Shaping a minibinder against a GNAT family acetyltransferase

The binder covers an exposed β-strand edge and the neighboring helices on its target, a GNAT family acetyltransferase from Gammaproteobacteria. This surface mixes hydrophobic side chains with charged ones.

Target sequence: MTRLWNDLDKDISRKLKVQPELFFVAEVDGNVIASAMAGYDGHRSAIYYLVVSPAYQGRGVGRLLTGHIEEHLASIGCPKLDIHVRSSNKSVLALYHSLGYSVEDTLCAAKRLIPDTIKRGSGFG

Starting binder, 65 residues: EKEEVEAEYKGGEPVIFKRVKYYLDGEKVYIYQVSELLKKFLKLKKPSKLFSKIISFIKKIFSLN

Backbone model:
């Protein structure tokens, strides 16, 4: 397990190298209780990994952290913030709707460029 | 309400960096950018216990999904 991952998750390592100023943490009494990663490409932004410690869920931490990120992105000129949420997660969808987010009529298509594990050599040069 | 505050941790050196204080149901919640902490790390040339806590928290949450 540890040989497939360094001391940091691949996403964490990349985020620390790319826009670490958009990697936010919430703390209570010296303990981290929530985190979020955001990205901004000069056109639009998105929140990727908004997570809240189970002990603090349902207490407004996610709303607080989201609002902080919204203010920061607005202050640097970002006009729009996207949220990626599983459609089955009705409570999180309701939270973001209450924050003024609307579901857009737009499909998101994705392709993995780097496999999680080595399955075989690359077919391209 | 935004306020720069000093961060102090048990058994470690205090690390001063920008963070914003909020009150949530009477409890202080601090929000900050990890990059502000990293800037202080590089100046001190010393790992911070707070940075280790951040990494541990994120790894724990990712493993729980």

No affinity measurements lie behind what follows; structures and outcomes alike are computed predictions. Each step mutates the running best, and its mutations carry forward only if predicted binding improves. Residues belong to the binder unless marked as the target's.

Step 1. Might changing glutamine 33 and leucine 50 to methionine be expected to weaken binding?

Prediction: No; binding should be similar. Met33 still rests against target Glu21 and Phe24, but gives up glutamine's hydrogen bond to the target Glu21 backbone, suggesting that bond is dispensable. Position 50 remains peripheral.

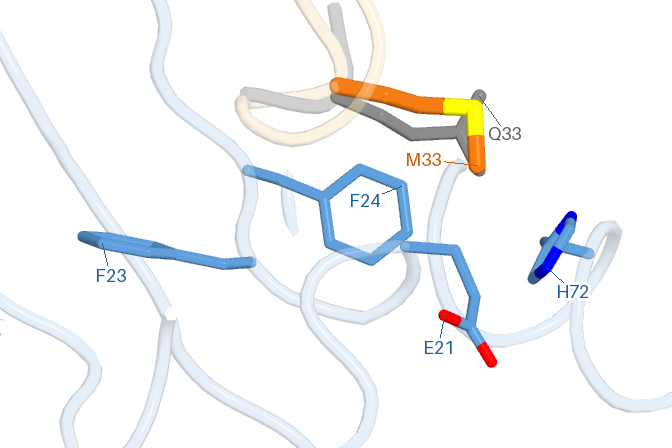
Glutamine 33 to methionine near target Glu21 and Phe24, with the old side chain gray, the new orange and target residues blue. Dashes in these pictures mark polar contacts in a single prediction; the description keeps to bonds found in a majority of the models.

Step 2. Is binding better or worse with tyrosine 22 to arginine, isoleucine 31 to leucine, serine 35 to lysine and isoleucine 58 to phenylalanine?

Prediction: Neither; it should stay about the same. Arg22 exchanges contact with target His68 for a salt bridge to target Glu71. Leu31 loses target Leu64 and Leu65, Lys35 loses target Pro20, and Phe58 adds target Ser35. Gains and losses may cancel.

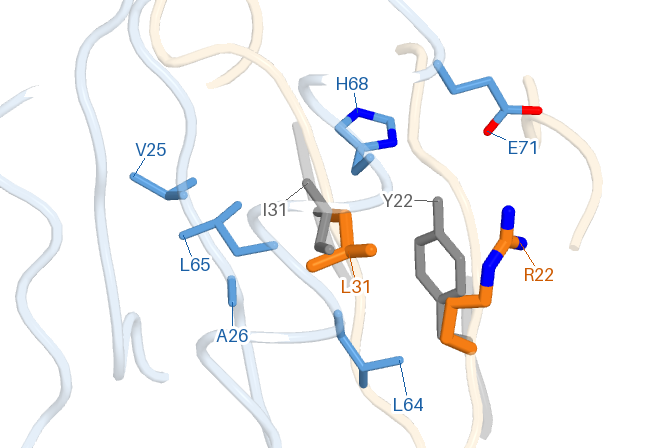
Isoleucine 31 to leucine and tyrosine 22 to arginine near target Leu64, His68 and Glu71.

Step 3. Do valine 20 to threonine and glutamine 33 to proline weaken binding?

Prediction: No, modelled binding looks unaffected. Threonine, shaped like valine, stays against target His68. Pro33 keeps the packing but drops the hydrogen bond, as methionine does.

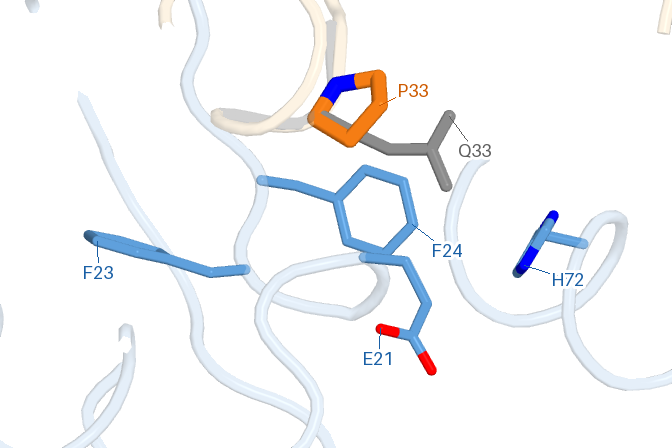
Glutamine 33 to proline near target Glu21 and Phe24.

Step 4. Might a variant with lysine 43 to glutamate and isoleucine 61 to phenylalanine bind more poorly?

Prediction: No; it should bind better. The larger Phe61 keeps target Val51 and reaches target Pro54, while neither residue at 43 makes lasting contact. Extra hydrophobic burial is a plausible cause, though the mutations are not tested separately. Both carry forward.

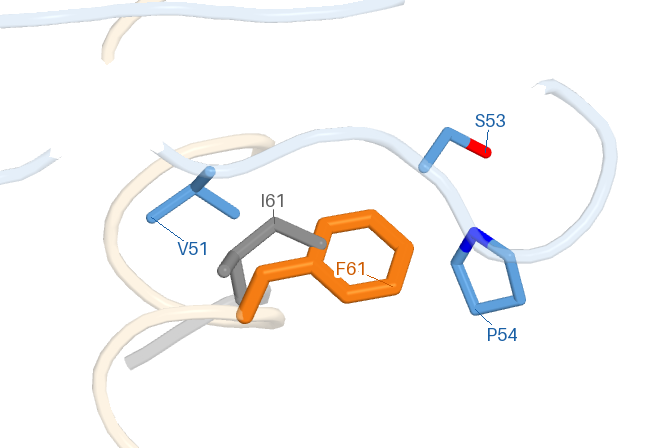
Isoleucine 61 to phenylalanine near target Val51 and Pro54.

Step 5. Does a variant with lysine 18 to isoleucine and phenylalanine 41 to tyrosine bind the target more or less tightly than the running best?

Prediction: Neither; similar binding is expected. Position 18 stays off the interface, and Tyr41 picks up target Trp5 without evident benefit.

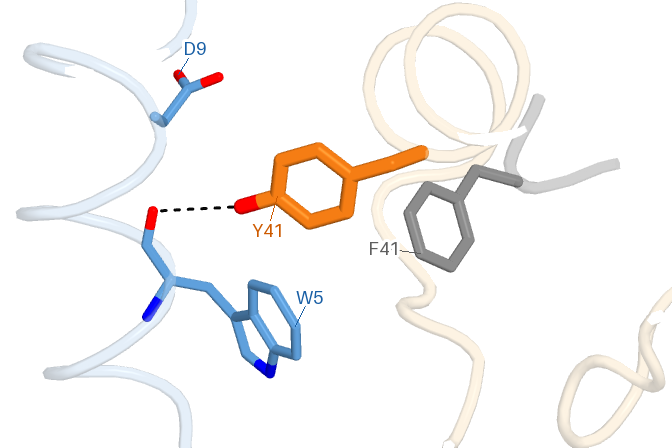
Phenylalanine 41 to tyrosine near target Trp5 and Asp9.

Step 6. Do arginine 19 to isoleucine, leucine 38 to alanine, isoleucine 55 to methionine and serine 63 to glycine weaken binding?

Prediction: Yes, they are expected to. The short Ala38 no longer reaches target Leu16, while Met55 retains target Ile12. Arg19's salt bridge to target Glu27 disappears, but it also vanishes harmlessly in steps 1 and 2, so lost packing seems the likelier cause.

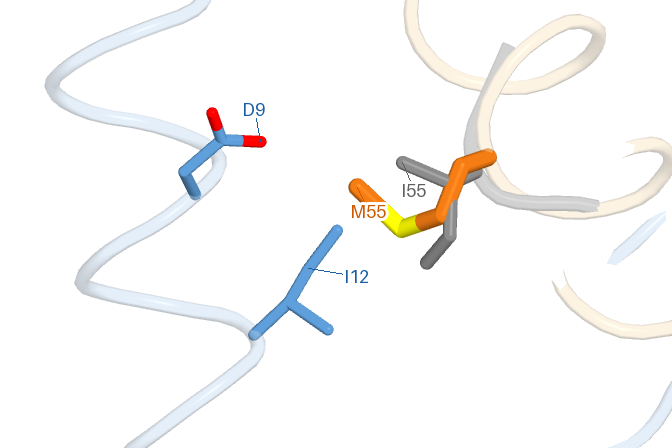
Isoleucine 55 to methionine near target Asp9 and Ile12.

Step 7. Might binding suffer with glutamine 33 to leucine, leucine 38 to valine, leucine 50 to lysine and isoleucine 58 to tyrosine?

Prediction: Yes, poorer binding is expected. Leu33 keeps its packing, Lys50 forms a salt bridge with target Glu27, and Tyr58 hydrogen-bonds to target Ser35 and the target Tyr49 backbone. Val38, however, only grazes target Leu16. Shortening Leu38 again, or burying tyrosine's hydroxyl, may outweigh the gains.

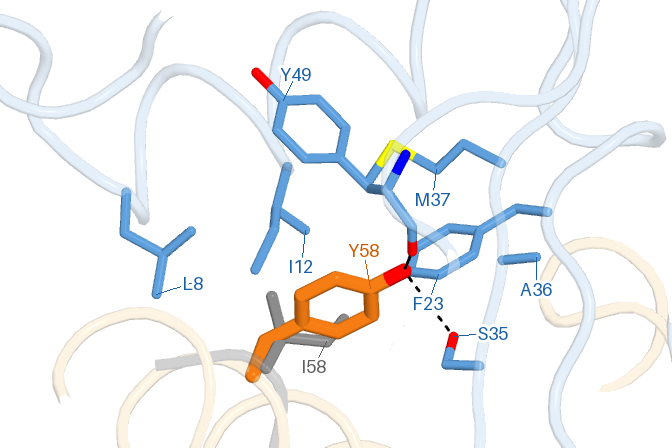
Isoleucine 58 to tyrosine near target Phe23, Ser35 and Tyr49.

Step 8. Is binding better or worse with glutamate 27 to lysine, leucine 50 to valine, phenylalanine 51 to tryptophan and phenylalanine 62 to isoleucine?

Prediction: Worse; computed binding drops. Position 27 switches its salt bridge from target Arg59 to target Asp29, and positions 50 and 51 keep their neighbors. Ile62 touches target Leu8 instead of target Tyr49, so lost aromatic packing may contribute.

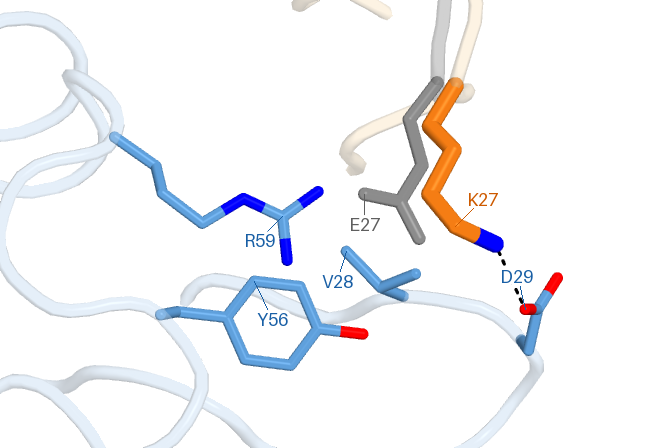
Glutamate 27 to lysine near target Asp29 and Arg59.

Step 9. Do tyrosine 32 to glutamine and isoleucine 55 to valine weaken binding?

Prediction: No, modelled binding looks unchanged. Gln32 loses tyrosine's side-chain contacts with target Val25 and Glu27 but keeps the backbone hydrogen bond to the former, which may matter more. Val55 shifts from target Ile12 to target Leu4 and Leu8.

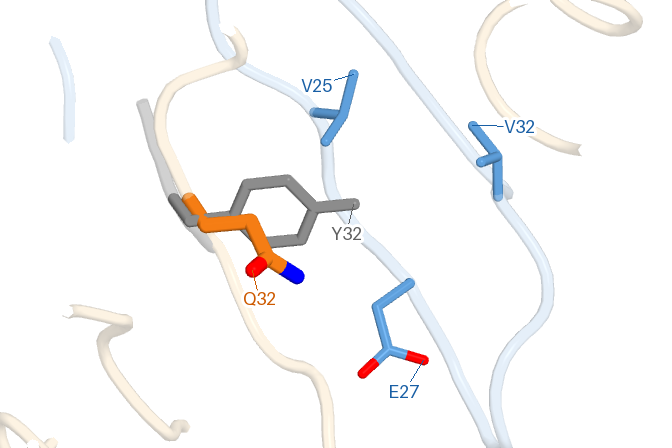
Tyrosine 32 to glutamine near target Val25 and Glu27.

Step 10. Might arginine 19 to asparagine, glutamate 27 to aspartate, lysine 28 to glutamine and serine 63 to glutamate impair binding?

Prediction: Yes, poorer binding is expected. Asn19 loses the salt bridge to target Glu27. The shorter Asp27 loses the one to target Arg59 yet remains near target Asp29, perhaps leaving repulsion uncompensated. Positions 28 and 63 gain no contacts.

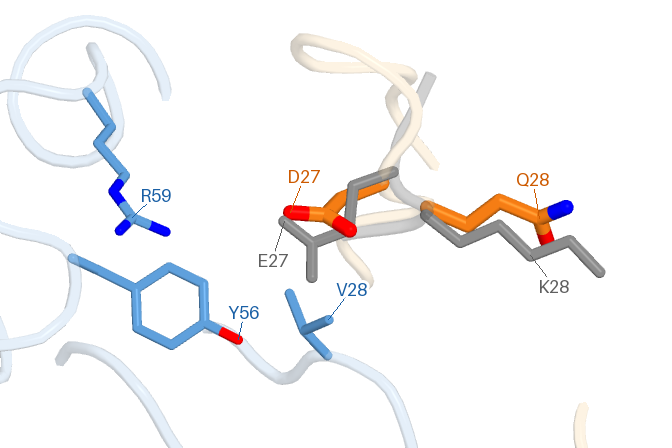
Glutamate 27 to aspartate and lysine 28 to glutamine near target Val28 and Arg59.

Step 11. Do tyrosine 23 to glutamate, glutamate 27 to lysine, glutamine 33 to proline and isoleucine 58 to leucine weaken binding?

Prediction: No, they should strengthen it, and all four carry forward. Lys27 replaces repulsion from target Asp29 with a salt bridge, giving up target Arg59. Glu23 stays off the interface, Pro33 retains its packing, and Leu58 keeps target Phe23 but loses target Ile12. Elsewhere, Phe41 gains target Trp5 and Ile55 gains target Leu4. Charge matching may help, but Lys27 also appears in the poorer step 8 variant, so credit belongs to the combination.

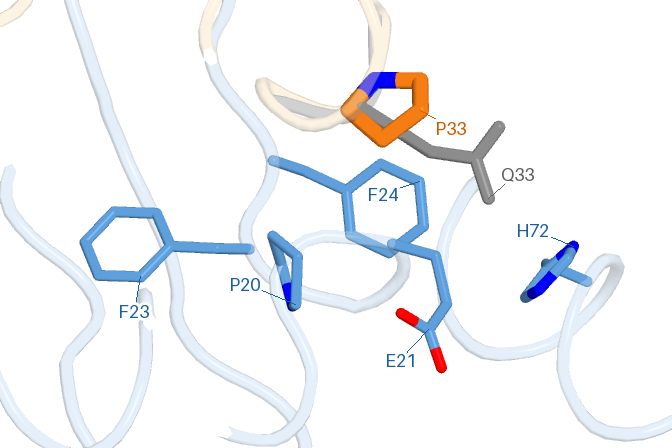
Glutamine 33 to proline near target Pro20, Glu21 and Phe24.

Step 12. With tyrosine 30 to phenylalanine and lysine 59 to arginine, does the binder hold the target more or less tightly than the running best?

Prediction: Neither; binding should be about the same. Position 30 bonds to target Glu27 through the backbone, which needs no hydroxyl. Arg59 loses target Leu4 but preserves the salt bridge to target Asp7.

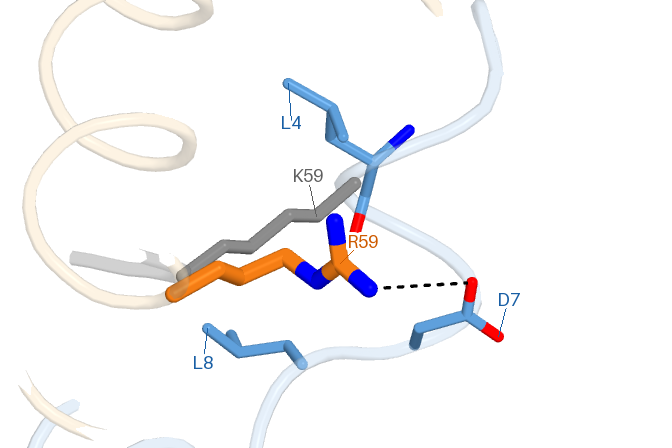
Lysine 59 to arginine near target Leu4 and Asp7.

Step 13. Might a variant with lysine 28 to methionine and valine 29 to lysine bind more poorly?

Prediction: Yes, far poorer binding is expected. Val29 nestles against target Val28 and Leu64, and lysine loses the latter. Tyr32 also loses its hydrogen bond to target Glu27. Since position 28 has little contact to lose, placing a charge in a hydrophobic patch is the likelier problem.

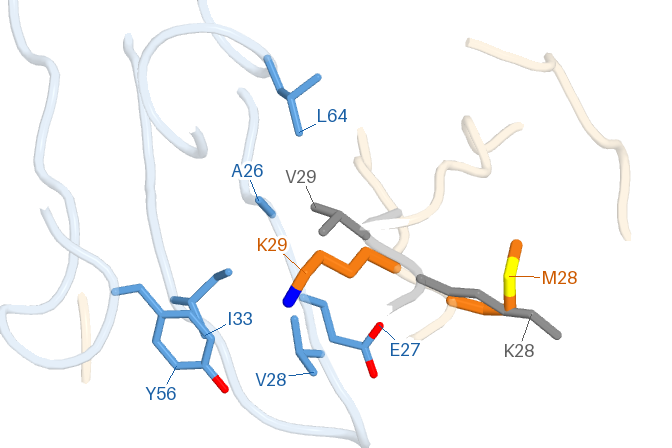
Valine 29 to lysine and lysine 28 to methionine near target Val28 and Leu64.

Step 14. Is binding better or worse with isoleucine 55 to leucine and serine 63 to glycine?

Prediction: Better; computed binding improves, and both join the running best. Leu55 keeps target Leu4 and trades target Leu8 for target Trp5. Gly63 only brushes the target, but its flexibility may enable the new backbone hydrogen bond between Phe62 and target Asp9. Gly63 is also in the poorer step 6 variant, so it guarantees no gain.

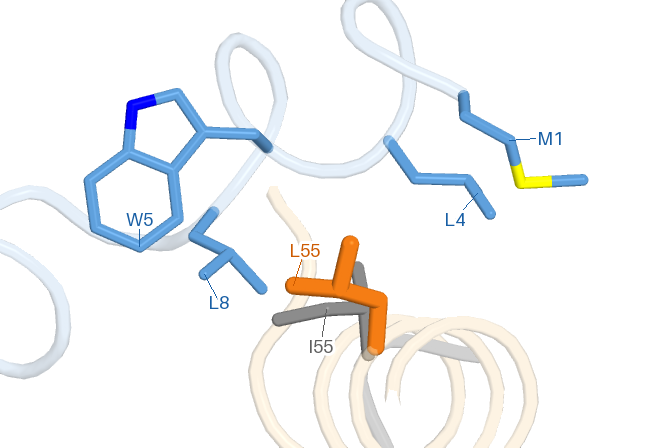
Isoleucine 55 to leucine near target Leu4, Trp5 and Leu8.

Step 15. Do leucine 55 to tryptophan and phenylalanine 62 to isoleucine weaken binding?

Prediction: Yes, they should. Bulky Trp55 leaves target Leu4 and Trp5 for target Leu8. Ile62 keeps target Val51 but loses target Ile12, Tyr49 and the backbone bond to target Asp9. Both variants containing Ile62 fare worse, suggesting the ring matters, though neither isolates it.

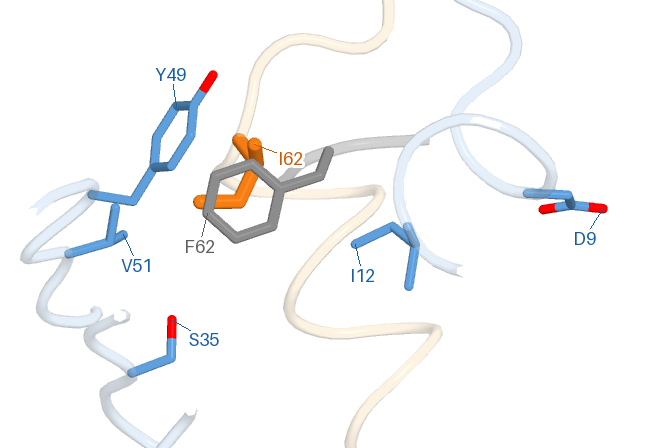
Phenylalanine 62 to isoleucine near target Ile12, Tyr49 and Val51.

Step 16. Might lysine 40 to glutamate and phenylalanine 41 to tyrosine impair binding?

Prediction: Yes, much poorer binding is expected. Tyr41 loses phenylalanine's contacts with target Thr2 and Trp5, and Leu55 also loses that tryptophan. Tyrosine is tolerated in step 5, perhaps because Phe41 has no contacts to lose there. Position 40 stays off the interface, but its charge reversal could also contribute.

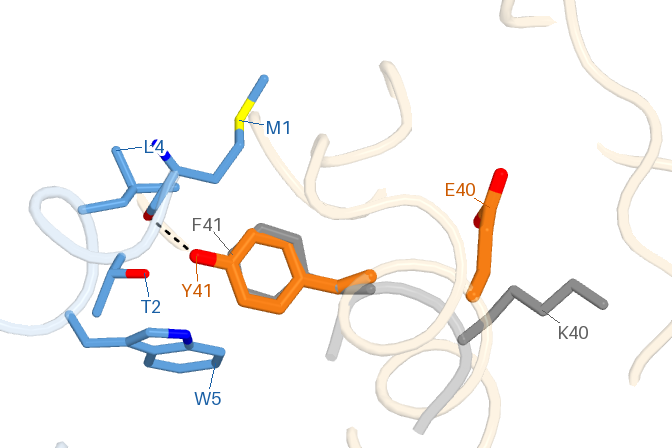
Phenylalanine 41 to tyrosine and lysine 40 to glutamate near target Thr2 and Trp5.

Step 17. Is binding better or worse with tyrosine 30 to glutamate, tyrosine 32 to valine, lysine 45 to tyrosine and phenylalanine 61 to aspartate?

Prediction: Far worse; computed binding drops sharply. The variant cannot be placed reliably on the target, so its contacts offer no explanation. In the running best, Tyr30 and Tyr32 pair with the target strand, Lys45 is peripheral, and Phe61 covers target Val51 and Pro54, a nonpolar spot that probably suits aspartate poorly.

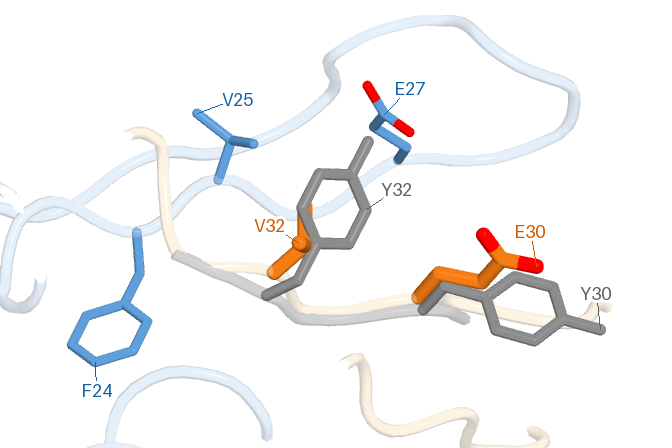
Tyrosine 32 to valine and tyrosine 30 to glutamate near target Val25 and Glu27.

The best design overall comes from step 14 and includes the mutations of steps 4 and 11. It has a confidently modelled interface and is predicted to bind far better than the start.

Final sequence: EKEEVEAEYKGGEPVIFKRVKYELDGKKVYIYPVSELLKKFLELKKPSKLFSKILSFLKKFFGLN

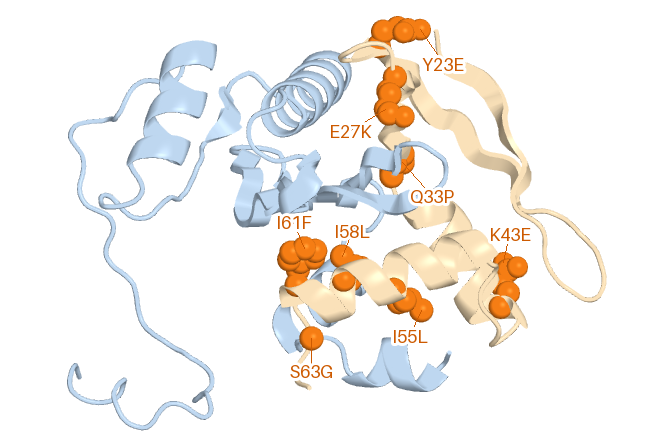
The final complex, with the target pale blue, the binder pale orange and side chains that differ from the start as orange spheres.

The predictions favor a binder whose backbone at positions 30, 32 and 34 pairs with target Glu27, Val25 and Phe23. Alongside, hydrophobic Val29 and Ile31, with aromatic Tyr22, cover the region around target Leu64 and His68. Positive side chains at 27 and 59 complement target Asp29 and Asp7, while position 33 tolerates glutamine, methionine or proline.

On the binder's helices, the predictions favor leucine at 38 and 55 and phenylalanine at 41 around target Trp5, plus phenylalanines at 61 and 62 over target Tyr49, Val51 and Pro54. They argue against a charge at 29 or 61, aspartate at 27, a shorter side chain at 38, tryptophan at 55 and losing the ring at 62, though each warning is inferred from mutations made in combination.